Interviewer: The target is an RNA-binding protein from Flavobacteriia, or possibly one domain of it: MTEALNDFKAQNKLQKGFARVDVETAWKEVMGNGIMTYTTQIKYSGTTLFISLSSSVLREELLYGRTKIMENLNKHLGSDMIEKLVLR

The starting binder is a nanobody: EVQLLESGGGEVQPGGSLRLSCAASGFTFIFAEMSWYRQAPGKQREWVSTIVGKGDTEYAESVKGRFTISRDNAKNTLYLQMSSLRAEDTAVYYCATEVYDPSSDTGVAQDYWGQGTLVTVKP

Predicted complex (target, then binder):
Amino acid sequence: MTEALNDFKAQNKLQKGFARVDVETAWKEVMGNGIMTYTTQIKYSGTTLFISLSSSVLREELLYGRTKIMENLNKHLGSDMIEKLVLR
Amino acid sequence: EVQLLESGGGEVQPGGSLRLSCAASGFTFIFAEMSWYRQAPGKQREWVSTIVGKGDTEYAESVKGRFTISRDNAKNTLYLQMSSLRAEDTAVYYCATEVYDPSSDTGVAQDYWGQGTLVTVKP
């Protein structure tokens, strides 16, 4: 019962809202609590994921691995939902 | 590779004190959420305390007021200062962290554990 309802909602007009929640959840689940402590905003708009970080040292570290991070996020999501990752 | 090495365990009388250390390497320590867990014989491993990179701390109710978690980011070392020790504190104590490595096989943050250090509070 619950699985069938969730499948229906995922394919419905509200899919845009669910996709945003899934992407925000993926950041936390992929990157872990340590990085999440420094994450001040997660915004998914179009196919671009914007991440605001409270540490410039962490931002520089993550920028080095940006492409791989994006690949890992999309792998976790099951599709290429993220075409650009912006760390600010 | 991520390595966590606990030390400072030993035997102590009830009401006594010990300080545990966990030397960390193979990851960027200053951003890591670091935790202590313990496992008494025949019991499941239980959470003791956590300190985040920014210094905020949390404690299990059973140790609150008696244990103090701290970190030295210059030495990549996590500490647990234990005071007013009781027999029920007897356990193997483990250092733990969650590390994200973009190049790992899983591509997600993974838990890592030390080998543990034994604390025995005498009857």

Where do they meet?

Designer: On a mostly helical surface that includes the target's V30, Y38, L58 and N72. Numbering is sequential along each chain, not by an antibody scheme. All the structures and changes in binding are computed rather than measured.

Interviewer: The starting design is our template, the best so far. With A to S at position 109, does it hold the target as well?

Designer: No, it is predicted to hold less well. A109, in CDR3, makes a backbone-to-backbone hydrogen bond with target V30. Serine could in principle keep that bond, but the variant cannot be placed reliably, so the cause is unclear.

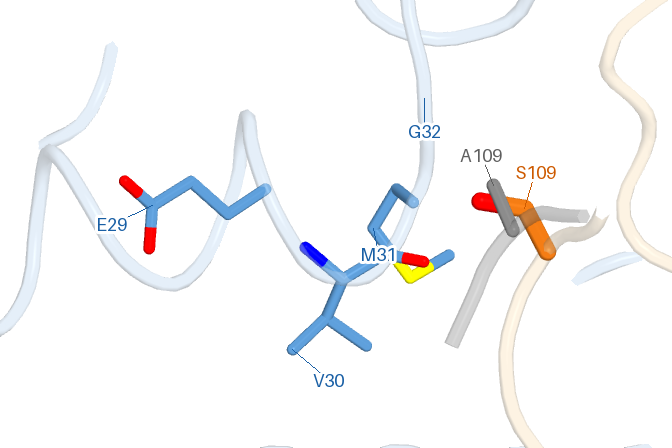
A to S at position 109 on the template's pose, with the old side chain gray, the new orange, and target E29 to G32 blue. In every panel, a dashed line is a polar contact in that particular model; the description keeps to bonds found in a majority of the models.

Interviewer: Assume Y to M at position 100. Is binding predicted to drop?

Designer: Yes. This CDR3 tyrosine rests against target V30, M31, I35 and I69 and hydrogen-bonds to N72. Methionine only grazes V30, M31 and N72. New hydrogen bonds elsewhere in the loop apparently cannot replace the ring and its hydroxyl.

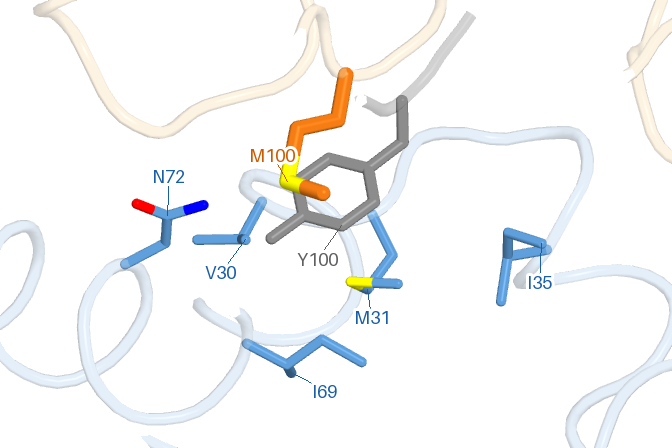
Y to M at position 100, among target V30, M31, I35, I69 and N72.

Interviewer: If Y to W at position 100 were the only difference, would binding stay the same?

Designer: No, predicted binding decreases. Tryptophan keeps target M31 and I69 and reaches L62, but gives up V30, I35 and the bond to N72. An aromatic ring alone seems insufficient.

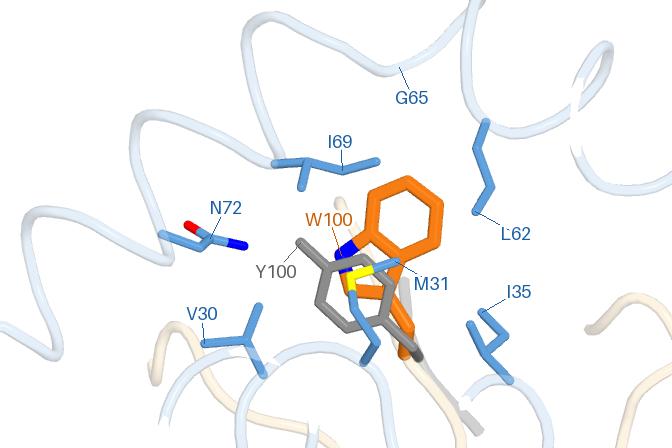
Y to W at position 100, near target M31, L62, I69 and N72.

Interviewer: After F to M at position 31 and A to W at position 109, does it bind more or less avidly?

Designer: Far less avidly, the prediction says. The template's F31, in CDR1, nestles against target Y38, V57 and L58, while A109 lies by the target's backbone. Either losing a ring or adding bulk could hurt, but there is no dependable pose to inspect.

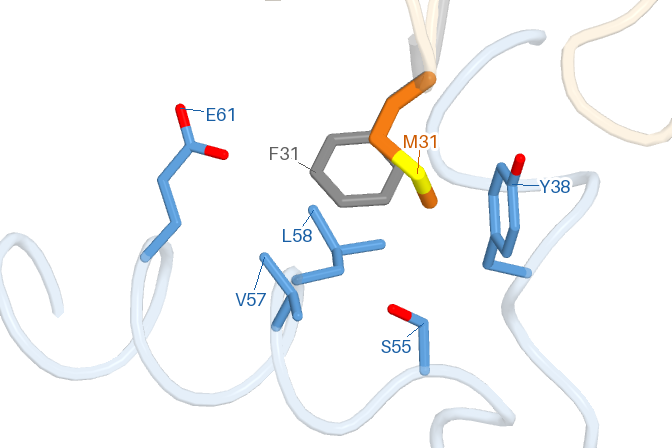
F to M at position 31, overlaid on the template's pose near target Y38, V57 and L58.

Interviewer: Does a variant with I to S at position 30 and T to G at position 106 hold on as well?

Designer: No, its modelled hold is weaker. In the template, I30 bonds through its backbone to target Y38, and T106 brushes target K75. Smaller residues might loosen the loops, though the variant's placement is uncertain and neither swap is isolated.

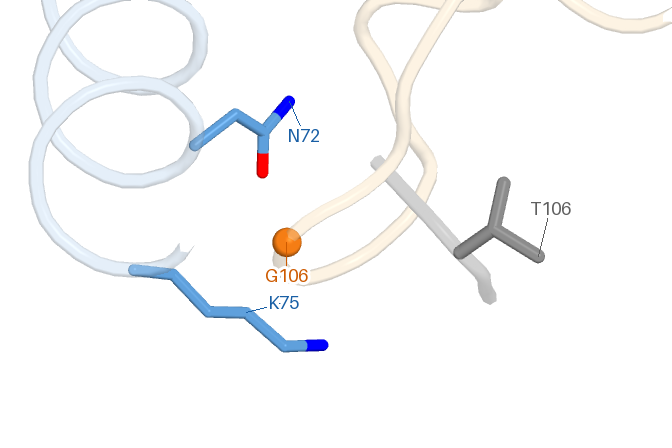
T to G at position 106, overlaid on the template's pose near target N72 and K75.

Interviewer: Suppose this round brings I to Q at position 30. Is binding predicted to drop?

Designer: No, it is predicted to rise, and this becomes the template. The backbone bond to target Y38 stays. Binder F31 gains target S55, and binder E33 touches and hydrogen-bonds to target N33, while binder K54 loses its packing against T37 and Y38. The benefit may be indirect, through how CDR1 settles.

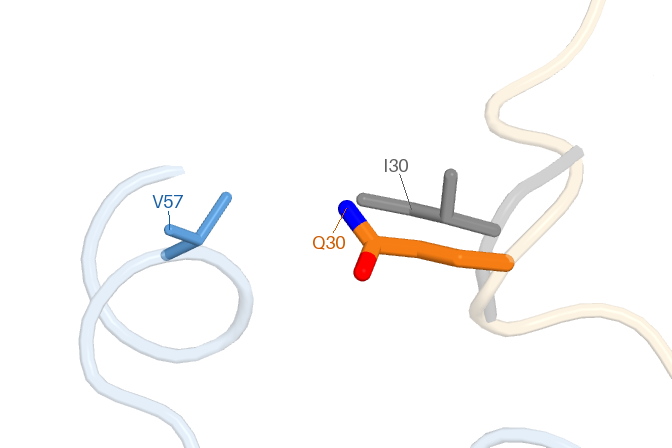
I to Q at position 30, near target V57.

Interviewer: With Y to W at position 100 and P to L at position 102, would binding remain the same?

Designer: No, it is expected to decrease. Tryptophan again reaches target L62 at the expense of V30 and I35, and leucine keeps proline's contact with target K68. Both positions lose their hydrogen bonds to target N72, a plausible cost.

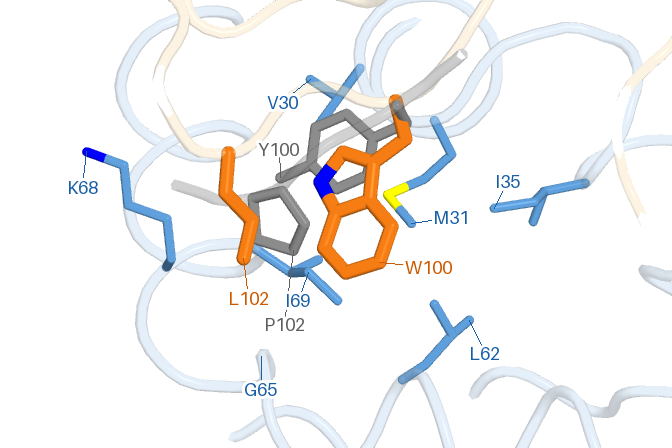
Y to W at position 100 and P to L at position 102, near target M31, L62, K68 and I69.

Interviewer: After V to N at position 52 and D to P at position 105, is binding more or less avid?

Designer: More avid, by prediction, so both join the template. Asparagine, in CDR2, keeps valine's contact with target T37. Position 105 goes from skimming target K75 to bonding with it through the backbone, perhaps because proline stiffens the loop. Binder G53 replaces Q30 as backbone partner to target Y38, and binder K54 regains T37 and Y38. Either swap could be responsible.

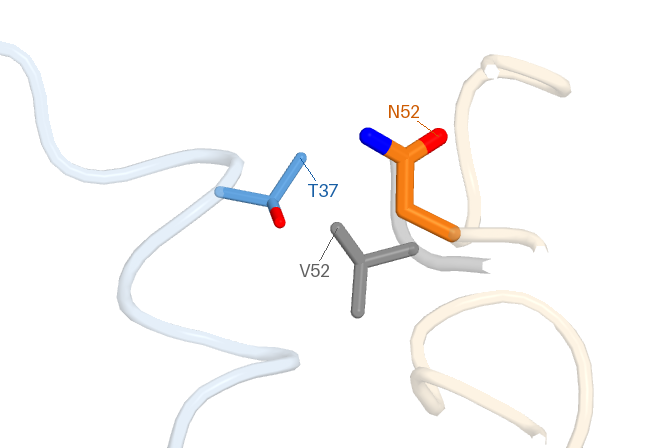
V to N at position 52, beside target T37.

Interviewer: Does it hold on as well with T to R at position 28 and E to D at position 58?

Designer: Yes, about as well in the prediction, so the template stays. Arginine still leans on target E61 and trades threonine's hydrogen bond for a salt bridge, with no evident net gain. Binder position 58 makes no lasting contact either way.

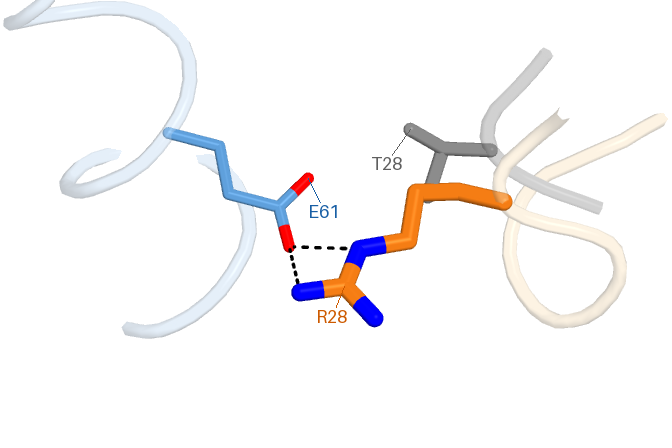
T to R at position 28, beside target E61.

Interviewer: Assume T to D at position 106. Does predicted binding fall?

Designer: No, it stays about level, and the swap is not kept. Both residues merely skim target K75, probably too loosely for the opposite charge to help.

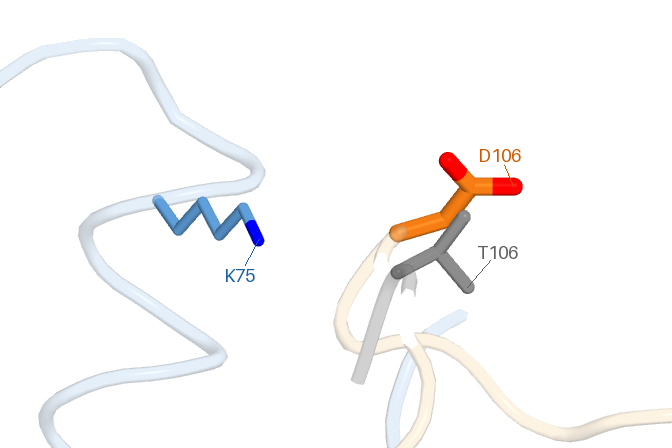
T to D at position 106, near target K75.

Interviewer: If P to A at position 102 and A to D at position 109 were the only differences, would binding be unchanged?

Designer: No, computed binding falls sharply. Position 102 loses a faint contact with target N72. Aspartate keeps the backbone bond to target V30 and touches G32, but loses the bond to E29. Binder E98 also lets go of target N33's backbone. An acid near E29 may be unwelcome, though losing proline could matter too.

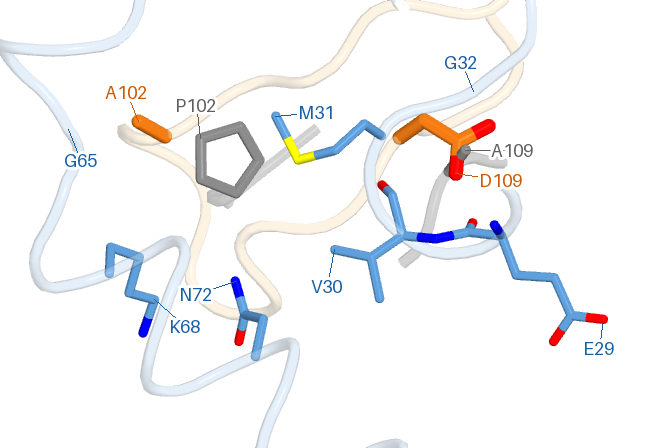
A to D at position 109 and P to A at position 102, near target E29, V30, G32, K68 and N72.

Interviewer: After N to L at position 52, does it bind more or less avidly?

Designer: Much less avidly, as modelled. Leucine meets target T37 just as asparagine does, so the contacts don't explain it. Since valine also fits here, leucine's greater size or different shape may be the trouble.

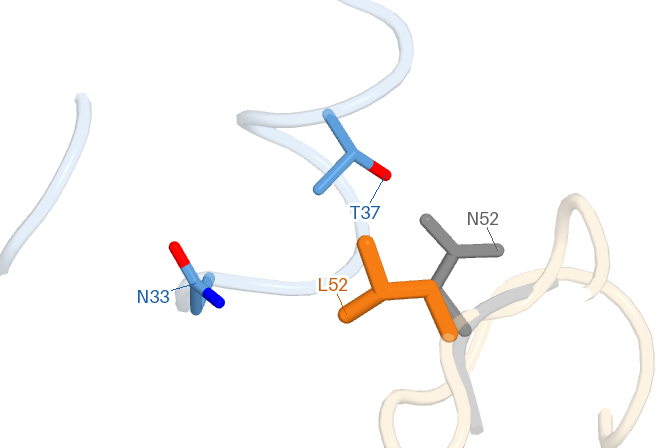
N to L at position 52, near target N33 and T37.

Interviewer: With F to V at position 31 and Y to W at position 100, is the hold as good as before?

Designer: No, it is predicted to be far weaker. Valine keeps target Y38 and L58 but no longer reaches V57. Tryptophan adds target L62 and again lacks the N72 bond. Both losses may contribute.

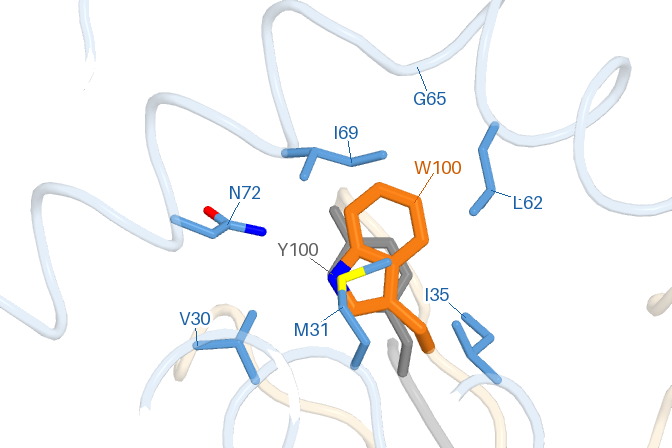
Y to W at position 100, among target V30, M31, L62, I69 and N72.

Interviewer: Suppose E to I at position 98. Is binding expected to drop?

Designer: No, it is expected to stay about level, and the template keeps glutamate. Its hydrogen bonds to target N33 vanish, and isoleucine finds no stable partner. Those bonds may be worth little, as often happens when water competes for them.

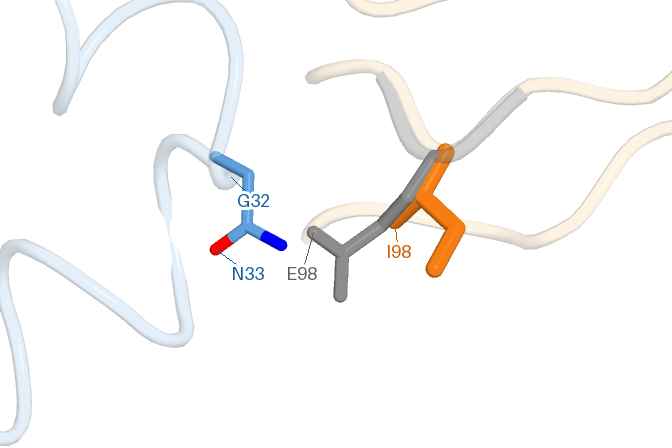
E to I at position 98, near target G32 and N33.

Interviewer: Would binding stay the same with N to L at position 52 and V to K at position 108?

Designer: No, a large decrease is predicted. Leucine hardly reaches target T37, and neighbouring G53 loses its backbone bond to target Y38. Lysine keeps target V30 but loses H76. Leucine alone is already very costly, so lysine's share is unknown.

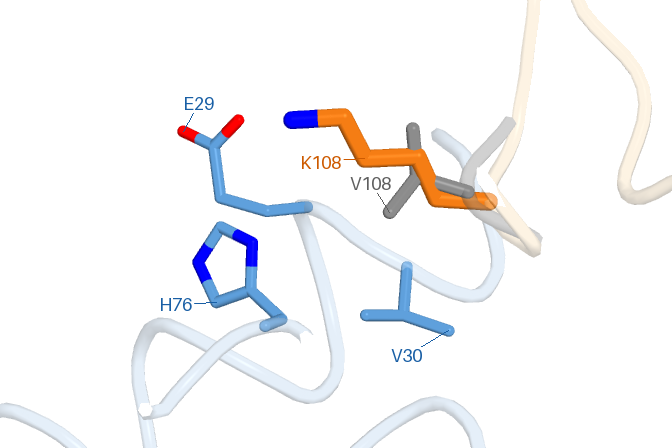
V to K at position 108, near target E29, V30 and H76.

Interviewer: After F to T at position 31, is binding more or less avid?

Designer: Far less avid, according to the prediction. No trustworthy pose emerges, but small, polar threonine probably cannot cover target Y38, V57 and L58 as the phenyl ring does.

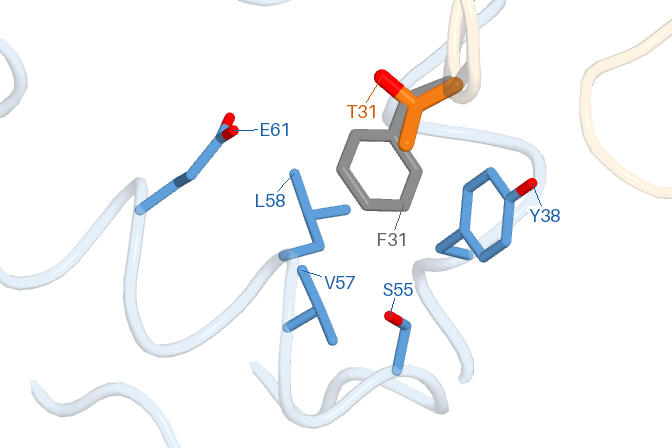
F to T at position 31, overlaid on the template's pose near target Y38, V57 and L58.

Interviewer: Does the variant with D to L at position 101 hold on as well?

Designer: Yes, and even better by prediction, making it the template. Neither residue steadily touches the target, and binder P105's bond to K75 and V108's contact with H76 disappear, so contacts don't explain the gain. Removing a charge beside Y100 might favor CDR3's bound shape.

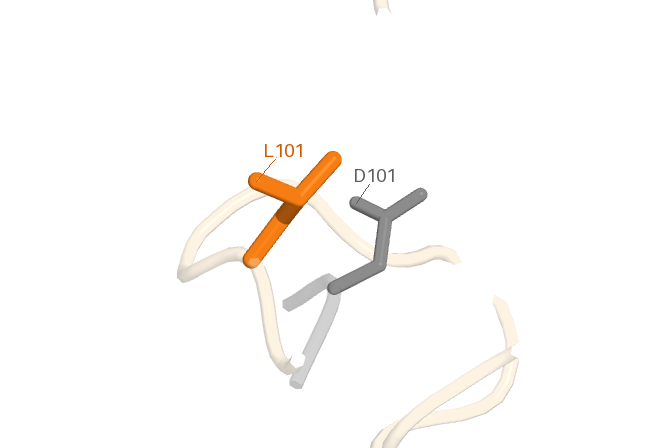
D to L at position 101, with no target residue close enough to draw.

Interviewer: Assume E to R at position 33. Is a drop in binding predicted?

Designer: Yes, a steep one. The binder's glutamate lightly touches target N33 and G34, and the arginine variant has no reliable placement. A longer, oppositely charged side chain may fit poorly there.

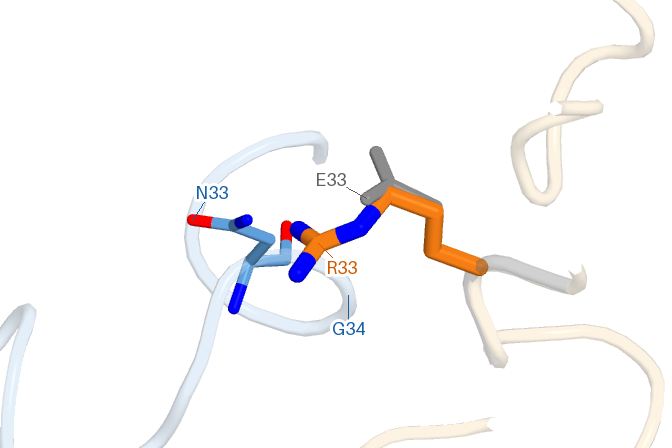
E to R at position 33, overlaid on the template's pose near target N33 and G34.

Interviewer: If this round brought T to Y at position 28 and V to F at position 108, would binding remain the same?

Designer: No, predicted binding decreases greatly. Tyrosine preserves the packing and hydrogen bond with target E61, phenylalanine stays on target V30, and binder G107 even gains a backbone bond to target N72. The contacts don't account for the loss, though either ring might be too bulky.

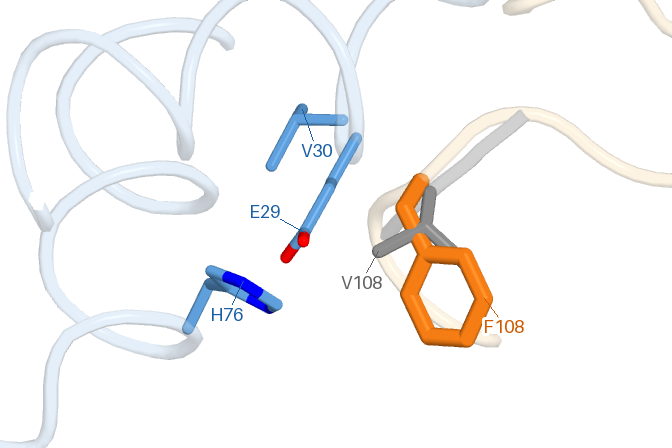
V to F at position 108, near target E29, V30 and H76.

Interviewer: Which design comes out best overall?

Designer: The one with I to Q at position 30, V to N at position 52, D to L at position 101 and D to P at position 105. It is predicted to bind far better than the start, with a confidently modelled interface. Its sequence is: EVQLLESGGGEVQPGGSLRLSCAASGFTFQFAEMSWYRQAPGKQREWVSTINGKGDTEYAESVKGRFTISRDNAKNTLYLQMSSLRAEDTAVYYCATEVYLPSSPTGVAQDYWGQGTLVTVKP

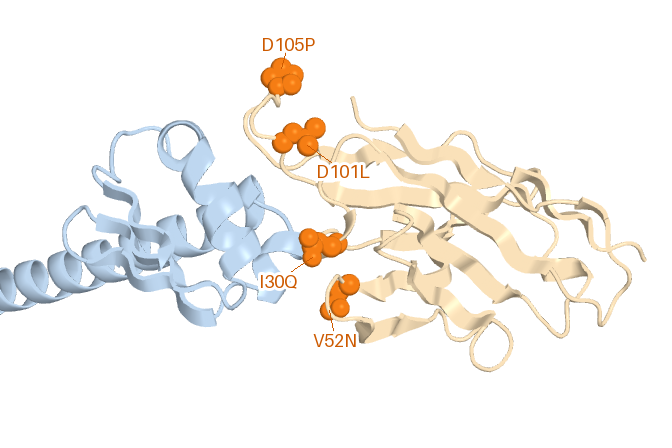
The final complex, with the target pale blue, the binder pale orange and the changed side chains as orange spheres.

Interviewer: So what does this target want from a binder?

Designer: The predictions favor aromatic anchors: phenylalanine at 31 against target Y38, V57 and L58, and tyrosine at 100 against target V30, M31 and I69, hydrogen-bonded to N72. Around them they favor compact residues, with asparagine at 52 on target T37 and alanine at 109, where the backbone pairs with target V30. Binder G53 and K54 engage target Y38, T28 offers target E61 a polar partner, and V108 rests on target V30. Glutamine at 30 and leucine at 101 seem to help indirectly, while N52 and P105 improve on the original residues as a pair.

They disfavor shrinking F31, putting methionine or tryptophan at 100, leucine at 52, arginine at 33, enlarging A109, and adding rings at 28 and 108 together. Extra charge at 28 or 106 brings no evident predicted benefit.